# Substitutions in a nanobody designed against peroxiredoxin

Target, peroxiredoxin: MDLAGRRFGLMLSTDPAHPNLQTAIGLSSAALTRGADVYLYLIDDGVAAVEDPRVQGLAERGAKLFVCAYGCQKRRLPLSERATNCGLVVLTDVINGTERFLALN

Starting nanobody, numbered sequentially rather than by an antibody scheme: EVQLVESGGGLVQAGGSLRLSCAASGFTFVDSAMGWYRQAPGKQRVVVASINSIMFTEYPDSVKGRFTISRDNAKNTVYLQMNSLKPEDTAVYYCAKYLTSEDKEVSHWGQGTQVTVSS

Structure prediction before any mutation:
Amino acid sequence: MDLAGRRFGLMLSTDPAHPNLQTAIGLSSAALTRGADVYLYLIDDGVAAVEDPRVQGLAERGAKLFVCAYGCQKRRLPLSERATNCGLVVLTDVINGTERFLALN
Amino acid sequence: EVQLVESGGGLVQAGGSLRLSCAASGFTFVDSAMGWYRQAPGKQRVVVASINSIMFTEYPDSVKGRFTISRDNAKNTVYLQMNSLKPEDTAVYYCAKYLTSEDKEVSHWGQGTQVTVSS
């Protein structure tokens, strides 16, 4: 409620075993609960988290989920049907279009 | 090759509604900002709506509240919903692909679709 209309962006670049995944999920969930618009961009090793049920749960709650298509192809991972598969131009739009942006490297 | 193909134009009475579509191909649609422009006879082509890759939209005051731009990344299509149409909305409507979302420089135009609003 107190973050209604605020835009929060996160970039996740580390693999799913890294603690950053739990941090990204927790921050995104807390922001959604407070009414924020959440933009979560998975890049580099973070692309492997796209099908994680907790990440998909954020998308089901209205988070915008983006995945670097090149990162998936390079790692021989299938493109998800449940995320926006896109390039770095979208990441620049997330950075420029959100009021707070956090990179989890 | 970039292609933008508009459809949905036609004749409509004042107060009516139309939905324009723009089928896009030849570029990475999901990464691109898109817009709708219009050109009335004898006038300059002007923007009526824009949308970026993360769904942020902008409208001039003349159409704000009546026109809505949207996109469907799965279909590579951008739409313009036009409600409460007025005779002054009569124009050729063009789909536009921007070079960048920041500069609003149009890199490619569609062929246009005529919208005529009768009183």

All structures and binding changes are computed, not measured, and reflect how a structure prediction model rates each interface.

## 1. Ile54→Tyr

Ile54→Tyr, in the nanobody's CDR2, is predicted to be severely damaging. Isoleucine rests against target Tyr39, Phe66, Asp93 and Val94, whereas the mutant cannot be placed reliably on the target. The tyrosine ring is probably too large for this site.

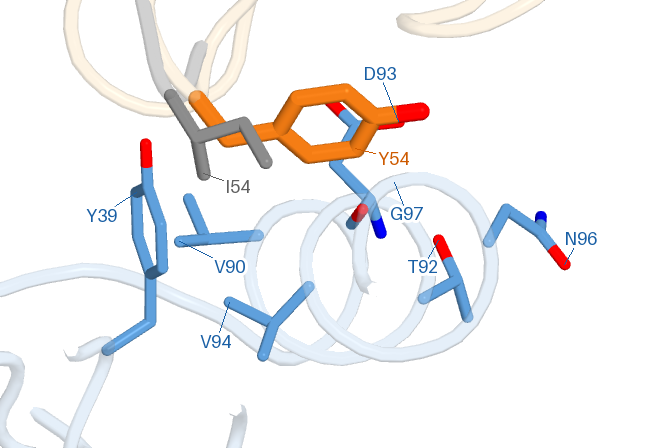
Ile54→Tyr overlaid on the earlier pose, with the old side chain gray, the new one orange and target residues, including Tyr39, Asp93 and Val94, blue. These views use one predicted model apiece and draw its polar contacts as dashes; the text goes by what most predictions agree on, which may be fewer bonds.

## 2. Asp31→Asn

In CDR1, Asp31→Asn is predicted to be tolerated. Both side chains hydrogen-bond to the backbone of target Gly87, suggesting that this contact needs no negative charge. With nothing gained, the working design keeps aspartate.

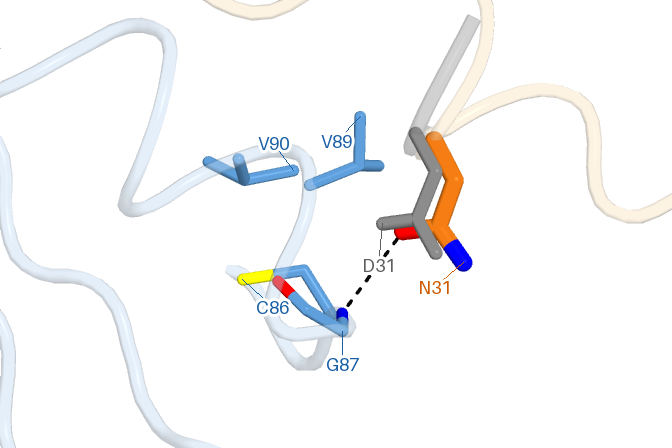
Asp31→Asn beside target Gly87, Val89 and Val90.

## 3. Glu102→Asn

The predicted effect of Glu102→Asn in CDR3 is neutral. A hydrogen bond to target Asn96 becomes a glancing contact. Elsewhere, binder Met55 meets target Lys64, and binder Asp31 loses its bond to target Gly87. These changes may offset one another, and the substitution is not kept.

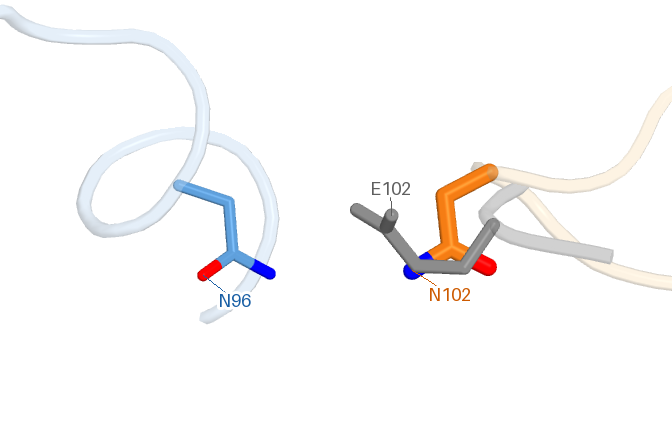
Glu102→Asn beside target Asn96.

## 4. Val30→Ala

Val30→Ala in CDR1 is predicted to be tolerated. Valine lies against target Cys86, while the smaller alanine only brushes target Thr84, Asn85, Cys86 and Val90. The valine contact thus appears to contribute little. The working design is unchanged.

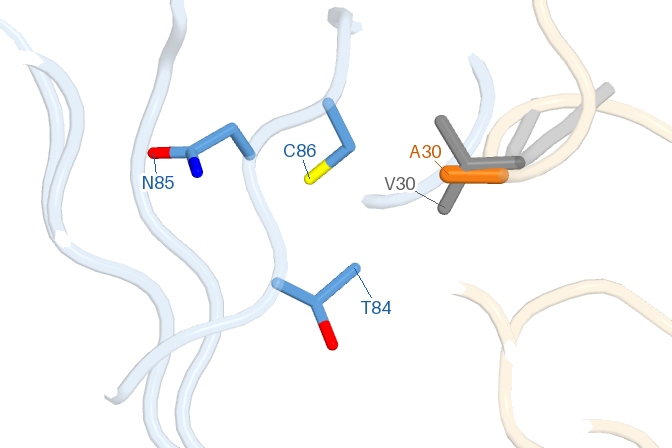
Val30→Ala near target Thr84, Asn85 and Cys86.

## 5. Asp31→Ser + Ser101→Ala

Asp31→Ser + Ser101→Ala has a strongly negative predicted effect. Beforehand, Asp31 hydrogen-bonds to the target's Gly87 backbone, and Ser101 in CDR3 to target Asp93. The mutant yields no dependable complex. Serine has less reach than aspartate and alanine lacks a hydroxyl, so either substitution could be responsible.

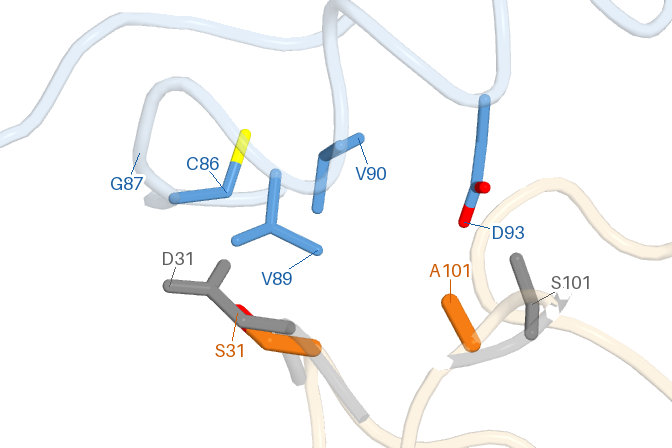
Asp31→Ser + Ser101→Ala with target Gly87, Val90 and Asp93.

## 6. Met55→Phe

Met55→Phe in CDR2 is predicted to be highly advantageous. Methionine has no persistent target contact, whereas phenylalanine grazes Lys64, Phe66 and Thr84 on the target's strands. Binder Asp31 meanwhile loses its bond to target Gly87. A rigid ring may cover the strands better than a flexible chain, although such light contacts do not fully explain so large a gain. This mutant becomes the working design.

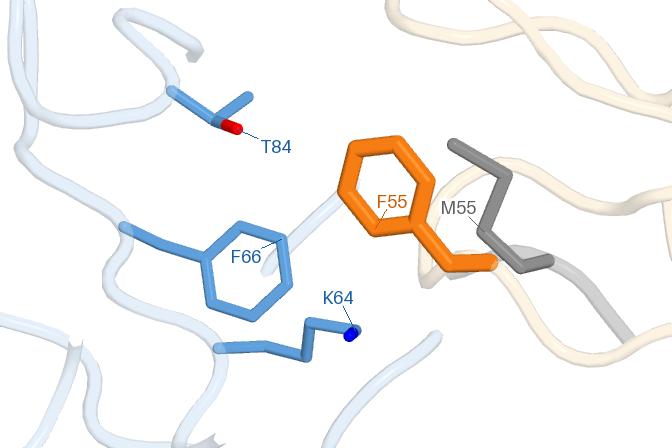
Met55→Phe facing target Lys64, Phe66 and Thr84.

## 7. Asp31→Trp

Asp31→Trp is predicted to be very damaging. In the new working design, aspartate sits against Val89 of a target helix. With tryptophan, no credible binding arrangement emerges, possibly because the bulky indole cannot fit beside that helix.

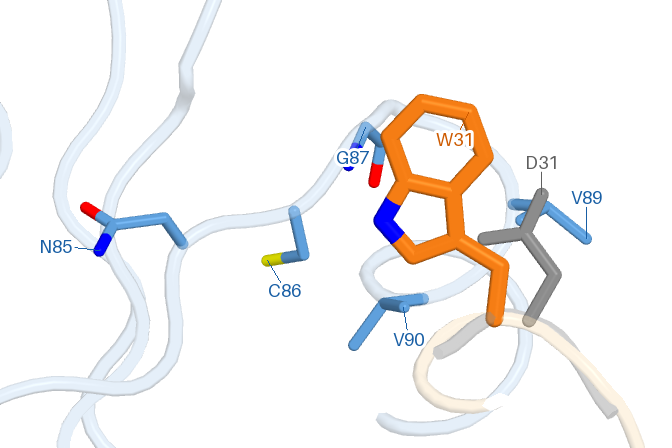
Asp31→Trp near target Gly87, Val89 and Val90.

## 8. Asp31→Tyr

For Asp31→Tyr, the predicted effect is strongly negative. Tyrosine keeps the contact with target Val89, reaches target Val90 and hydrogen-bonds to the target's Gly87 backbone, while binder Val30 leaves target Cys86. The contacts alone do not explain the loss, though the ring may displace CDR1. Added contacts need not mean a better interface.

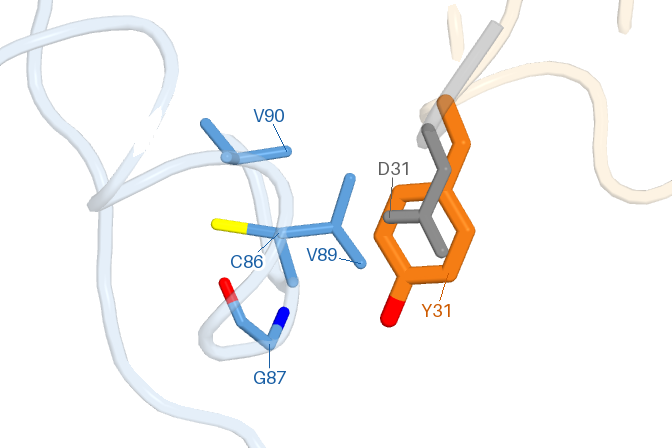
Asp31→Tyr with target Cys86, Gly87, Val89 and Val90.

## 9. Val30→Trp + Ser101→Trp

Together, Val30→Trp + Ser101→Trp are predicted to be severely damaging. They replace a valine touching target Cys86 and a serine bonded to target Asp93, and the nanobody's placement becomes uncertain. Crowding by either indole or loss of the serine hydroxyl could be the cause.

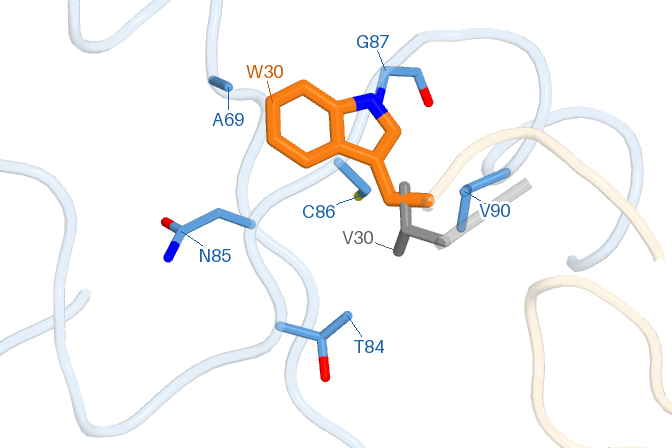
Val30→Trp, one of the pair, near target Thr84, Cys86 and Val90.

## 10. Ile54→Val

Ile54→Val has a large negative predicted effect. Valine still touches target Phe66 and Asp93 but no longer reaches target Tyr39 or Val94. Taken with the tyrosine mutant, this suggests a closely fitted, largely hydrophobic site, where removing even one methylene group is costly.

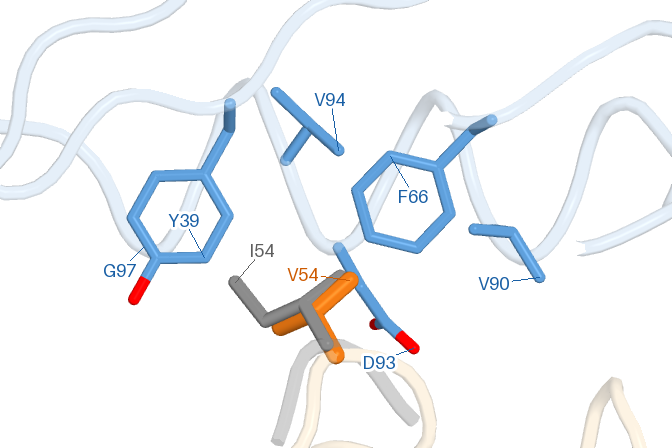
Ile54→Val among target Tyr39, Phe66, Asp93 and Val94.

## 11. Ser53→Ala

Ser53→Ala in CDR2 is predicted to be damaging. The hydrogen bond to target Asp93 gives way to a nonpolar contact with target Val90. Binder Asp31 also touches that valine and regains its bond to target Gly87, but these gains apparently do not make up for the missing hydroxyl.

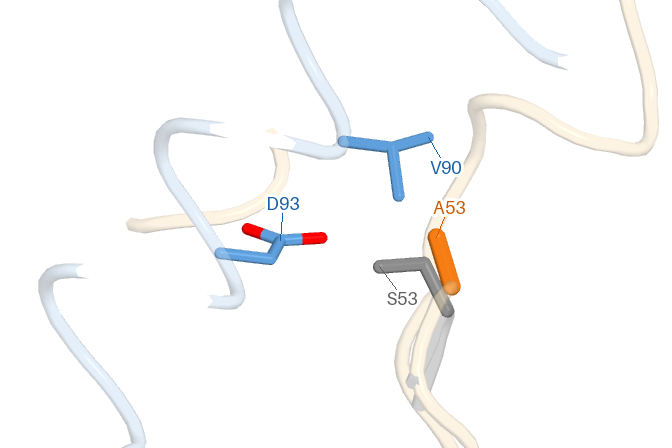
Ser53→Ala beside target Val90 and Asp93.

## 12. Phe55→Tyr + Phe56→Asp

The predicted effect of Phe55→Tyr + Phe56→Asp, both in CDR2, is positive. Tyr55 settles against target Lys64, Phe66 and Thr84, which phenylalanine only grazes, and hydrogen-bonds to the threonine. At position 56, ring packing against target Arg7 is replaced by a salt bridge to it and a hydrogen bond to target Tyr39. Binder Val30 loses contact with target Cys86. Either substitution could supply the gain, and both enter the working design.

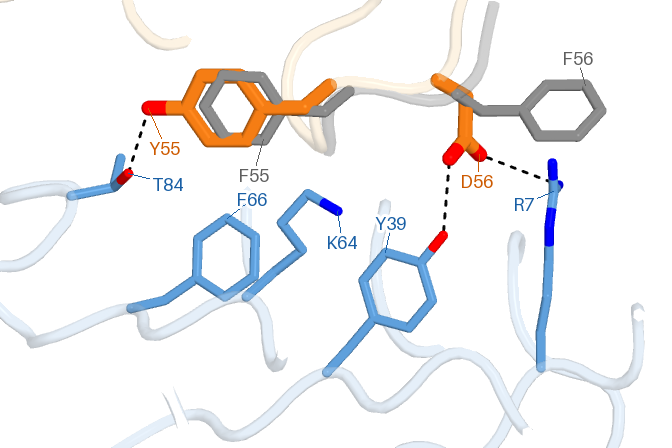
Phe55→Tyr + Phe56→Asp with target Arg7, Tyr39, Lys64, Phe66 and Thr84.

## 13. Tyr55→Lys

Tyr55→Lys is predicted to be highly damaging. It removes the ring lying across target Lys64, Phe66 and Thr84, along with its hydrogen bond, and no reliable complex results. Lost aromatic packing and repulsion from the target's lysine are both plausible causes.

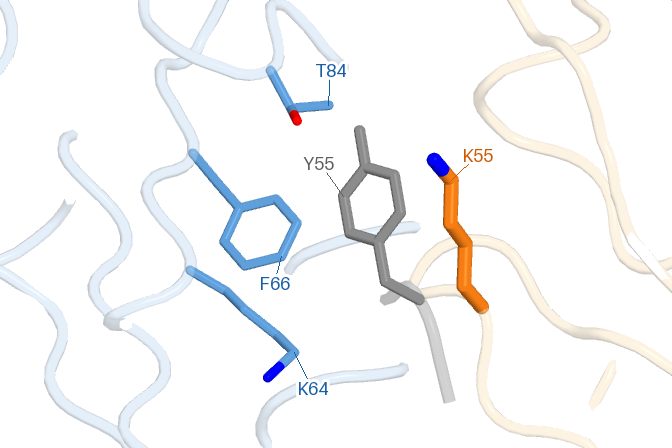
Tyr55→Lys facing target Lys64, Phe66 and Thr84.

## 14. Ser53→Asp

With Ser53→Asp, the predicted effect is sharply negative. Serine hydrogen-bonds to target Asp93, whereas the mutant has no well-defined binding mode. A carboxylate here would probably repel that aspartate, which could explain why this substitution costs more than alanine does.

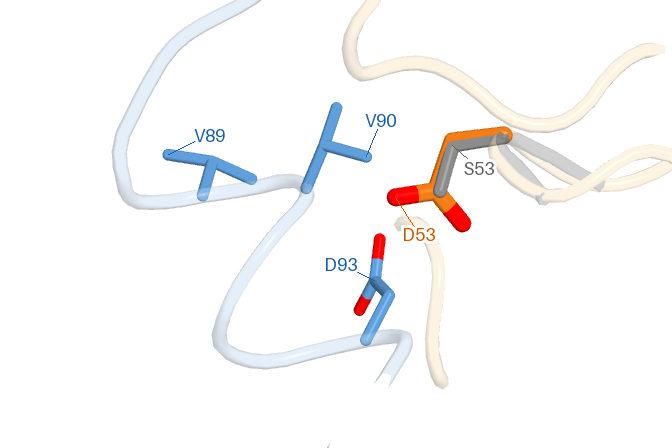
Ser53→Asp overlaid on the earlier pose, near target Val89, Val90 and Asp93.

## 15. Asp31→Arg + Ile54→Arg

Asp31→Arg + Ile54→Arg is predicted to be severely damaging. The original residues touch target Val89 and the target's Tyr39, Phe66, Asp93 and Val94 cluster, respectively. The mutant cannot be positioned with confidence. A long, charged side chain may suit neither site, but the two effects cannot be separated.

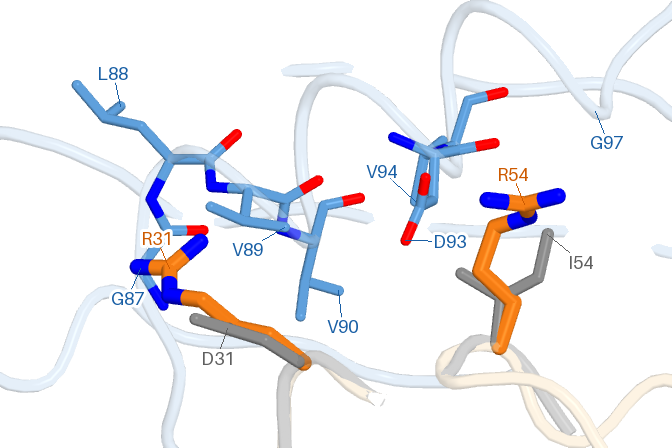
Asp31→Arg + Ile54→Arg overlaid on the earlier pose, near target Val89, Asp93 and Val94.

## 16. Asp31→Leu

A strongly negative effect is predicted for Asp31→Leu. Aspartate's neighbour, target Val89, is hydrophobic, yet leucine gives no convincing complex. Leucine branches much as aspartate and asparagine do, so the position may need a polar tip as well as modest size.

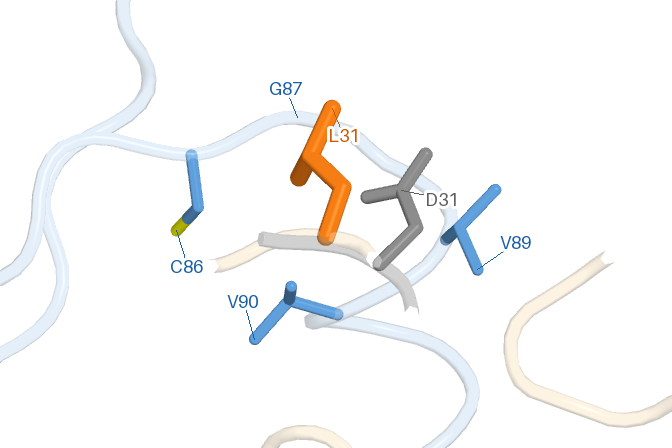
Asp31→Leu beside target Gly87, Val89 and Val90.

## 17. Asp31→Thr

Asp31→Thr is predicted to be very damaging. Aspartate contacts target Val89, but the mutant's placement is too uncertain to assign contacts. Threonine is small and polar, yet branches next to the backbone, so shape probably matters too. The working design retains Asp31.

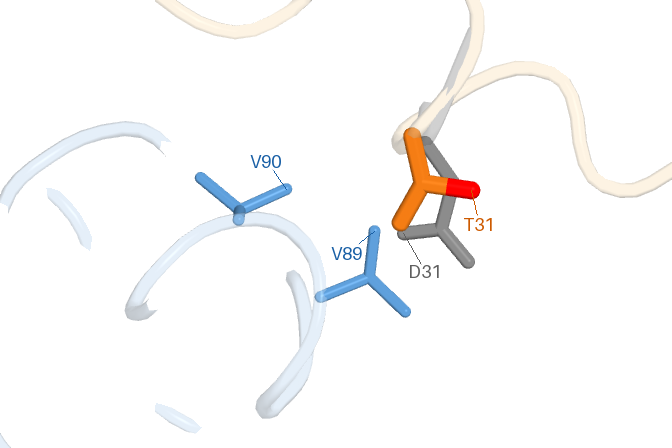
Asp31→Thr overlaid on the earlier pose, near target Val89 and Val90.

## 18. Asp56→Ile

Asp56→Ile is predicted to be advantageous. The salt bridge to target Arg7 and the hydrogen bond to target Tyr39 are exchanged for simple packing against the arginine. Isoleucine may suit that residue's aliphatic stem and avoid the cost of stripping water from a carboxylate, but the contacts do not establish why it fares better. The substitution is kept.

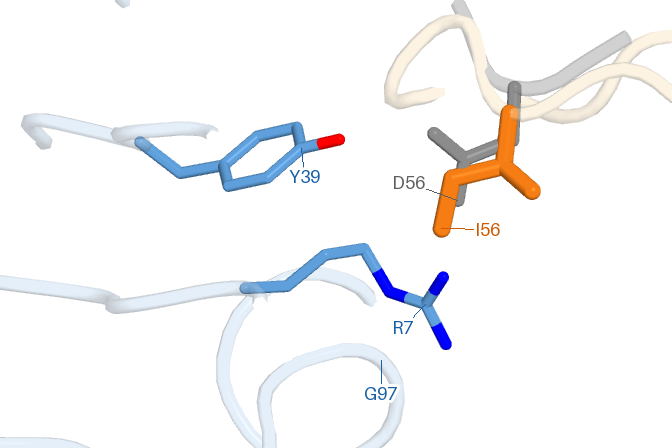
Asp56→Ile with target Arg7, Tyr39 and Gly97.

## The final design and what the predictions favor

The best design carries Met55→Tyr + Phe56→Ile relative to the start. Its interface is modelled with confidence, and its predicted binding is far better.

Final nanobody: EVQLVESGGGLVQAGGSLRLSCAASGFTFVDSAMGWYRQAPGKQRVVVASINSIYITEYPDSVKGRFTISRDNAKNTVYLQMNSLKPEDTAVYYCAKYLTSEDKEVSHWGQGTQVTVSS

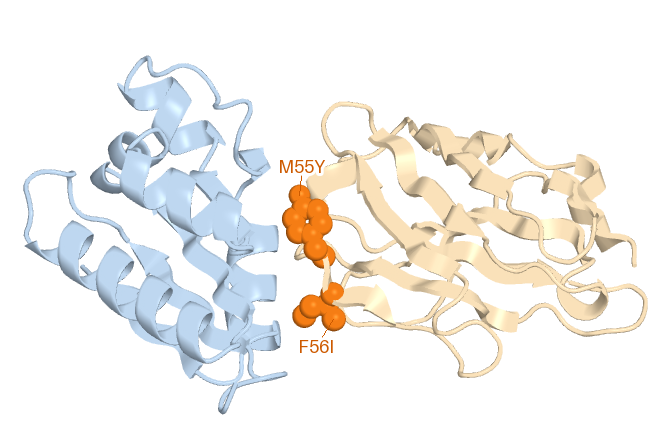
The final complex, with the target pale blue, the nanobody pale orange and the changed side chains, Tyr55 and Ile56, as orange spheres.

The predictions favor an interface centred on CDR2. Binder position 54 prefers isoleucine, fitted between the target's strand residues Tyr39 and Phe66 and its helical Asp93 and Val94. Position 55 favors an aromatic ring over target Lys64, Phe66 and Thr84, with tyrosine adding a hydrogen bond. At position 56, isoleucine against target Arg7 outperforms aspartate, although it is not compared directly with phenylalanine.

Around this core, the predictions favor small polar binder residues: serine at 53 to bond with target Asp93, and aspartate at 31, where asparagine is tolerated in the starting design. Binder Ser101 also bonds to target Asp93, but its contribution is never isolated. Binder positions 30 and 102 accept the smaller residues tried.

In the binder, the predictions argue against enlarging or shortening residue 54, placing like charges beside target Asp93 or Lys64, and putting tryptophan, tyrosine, leucine or threonine at position 31.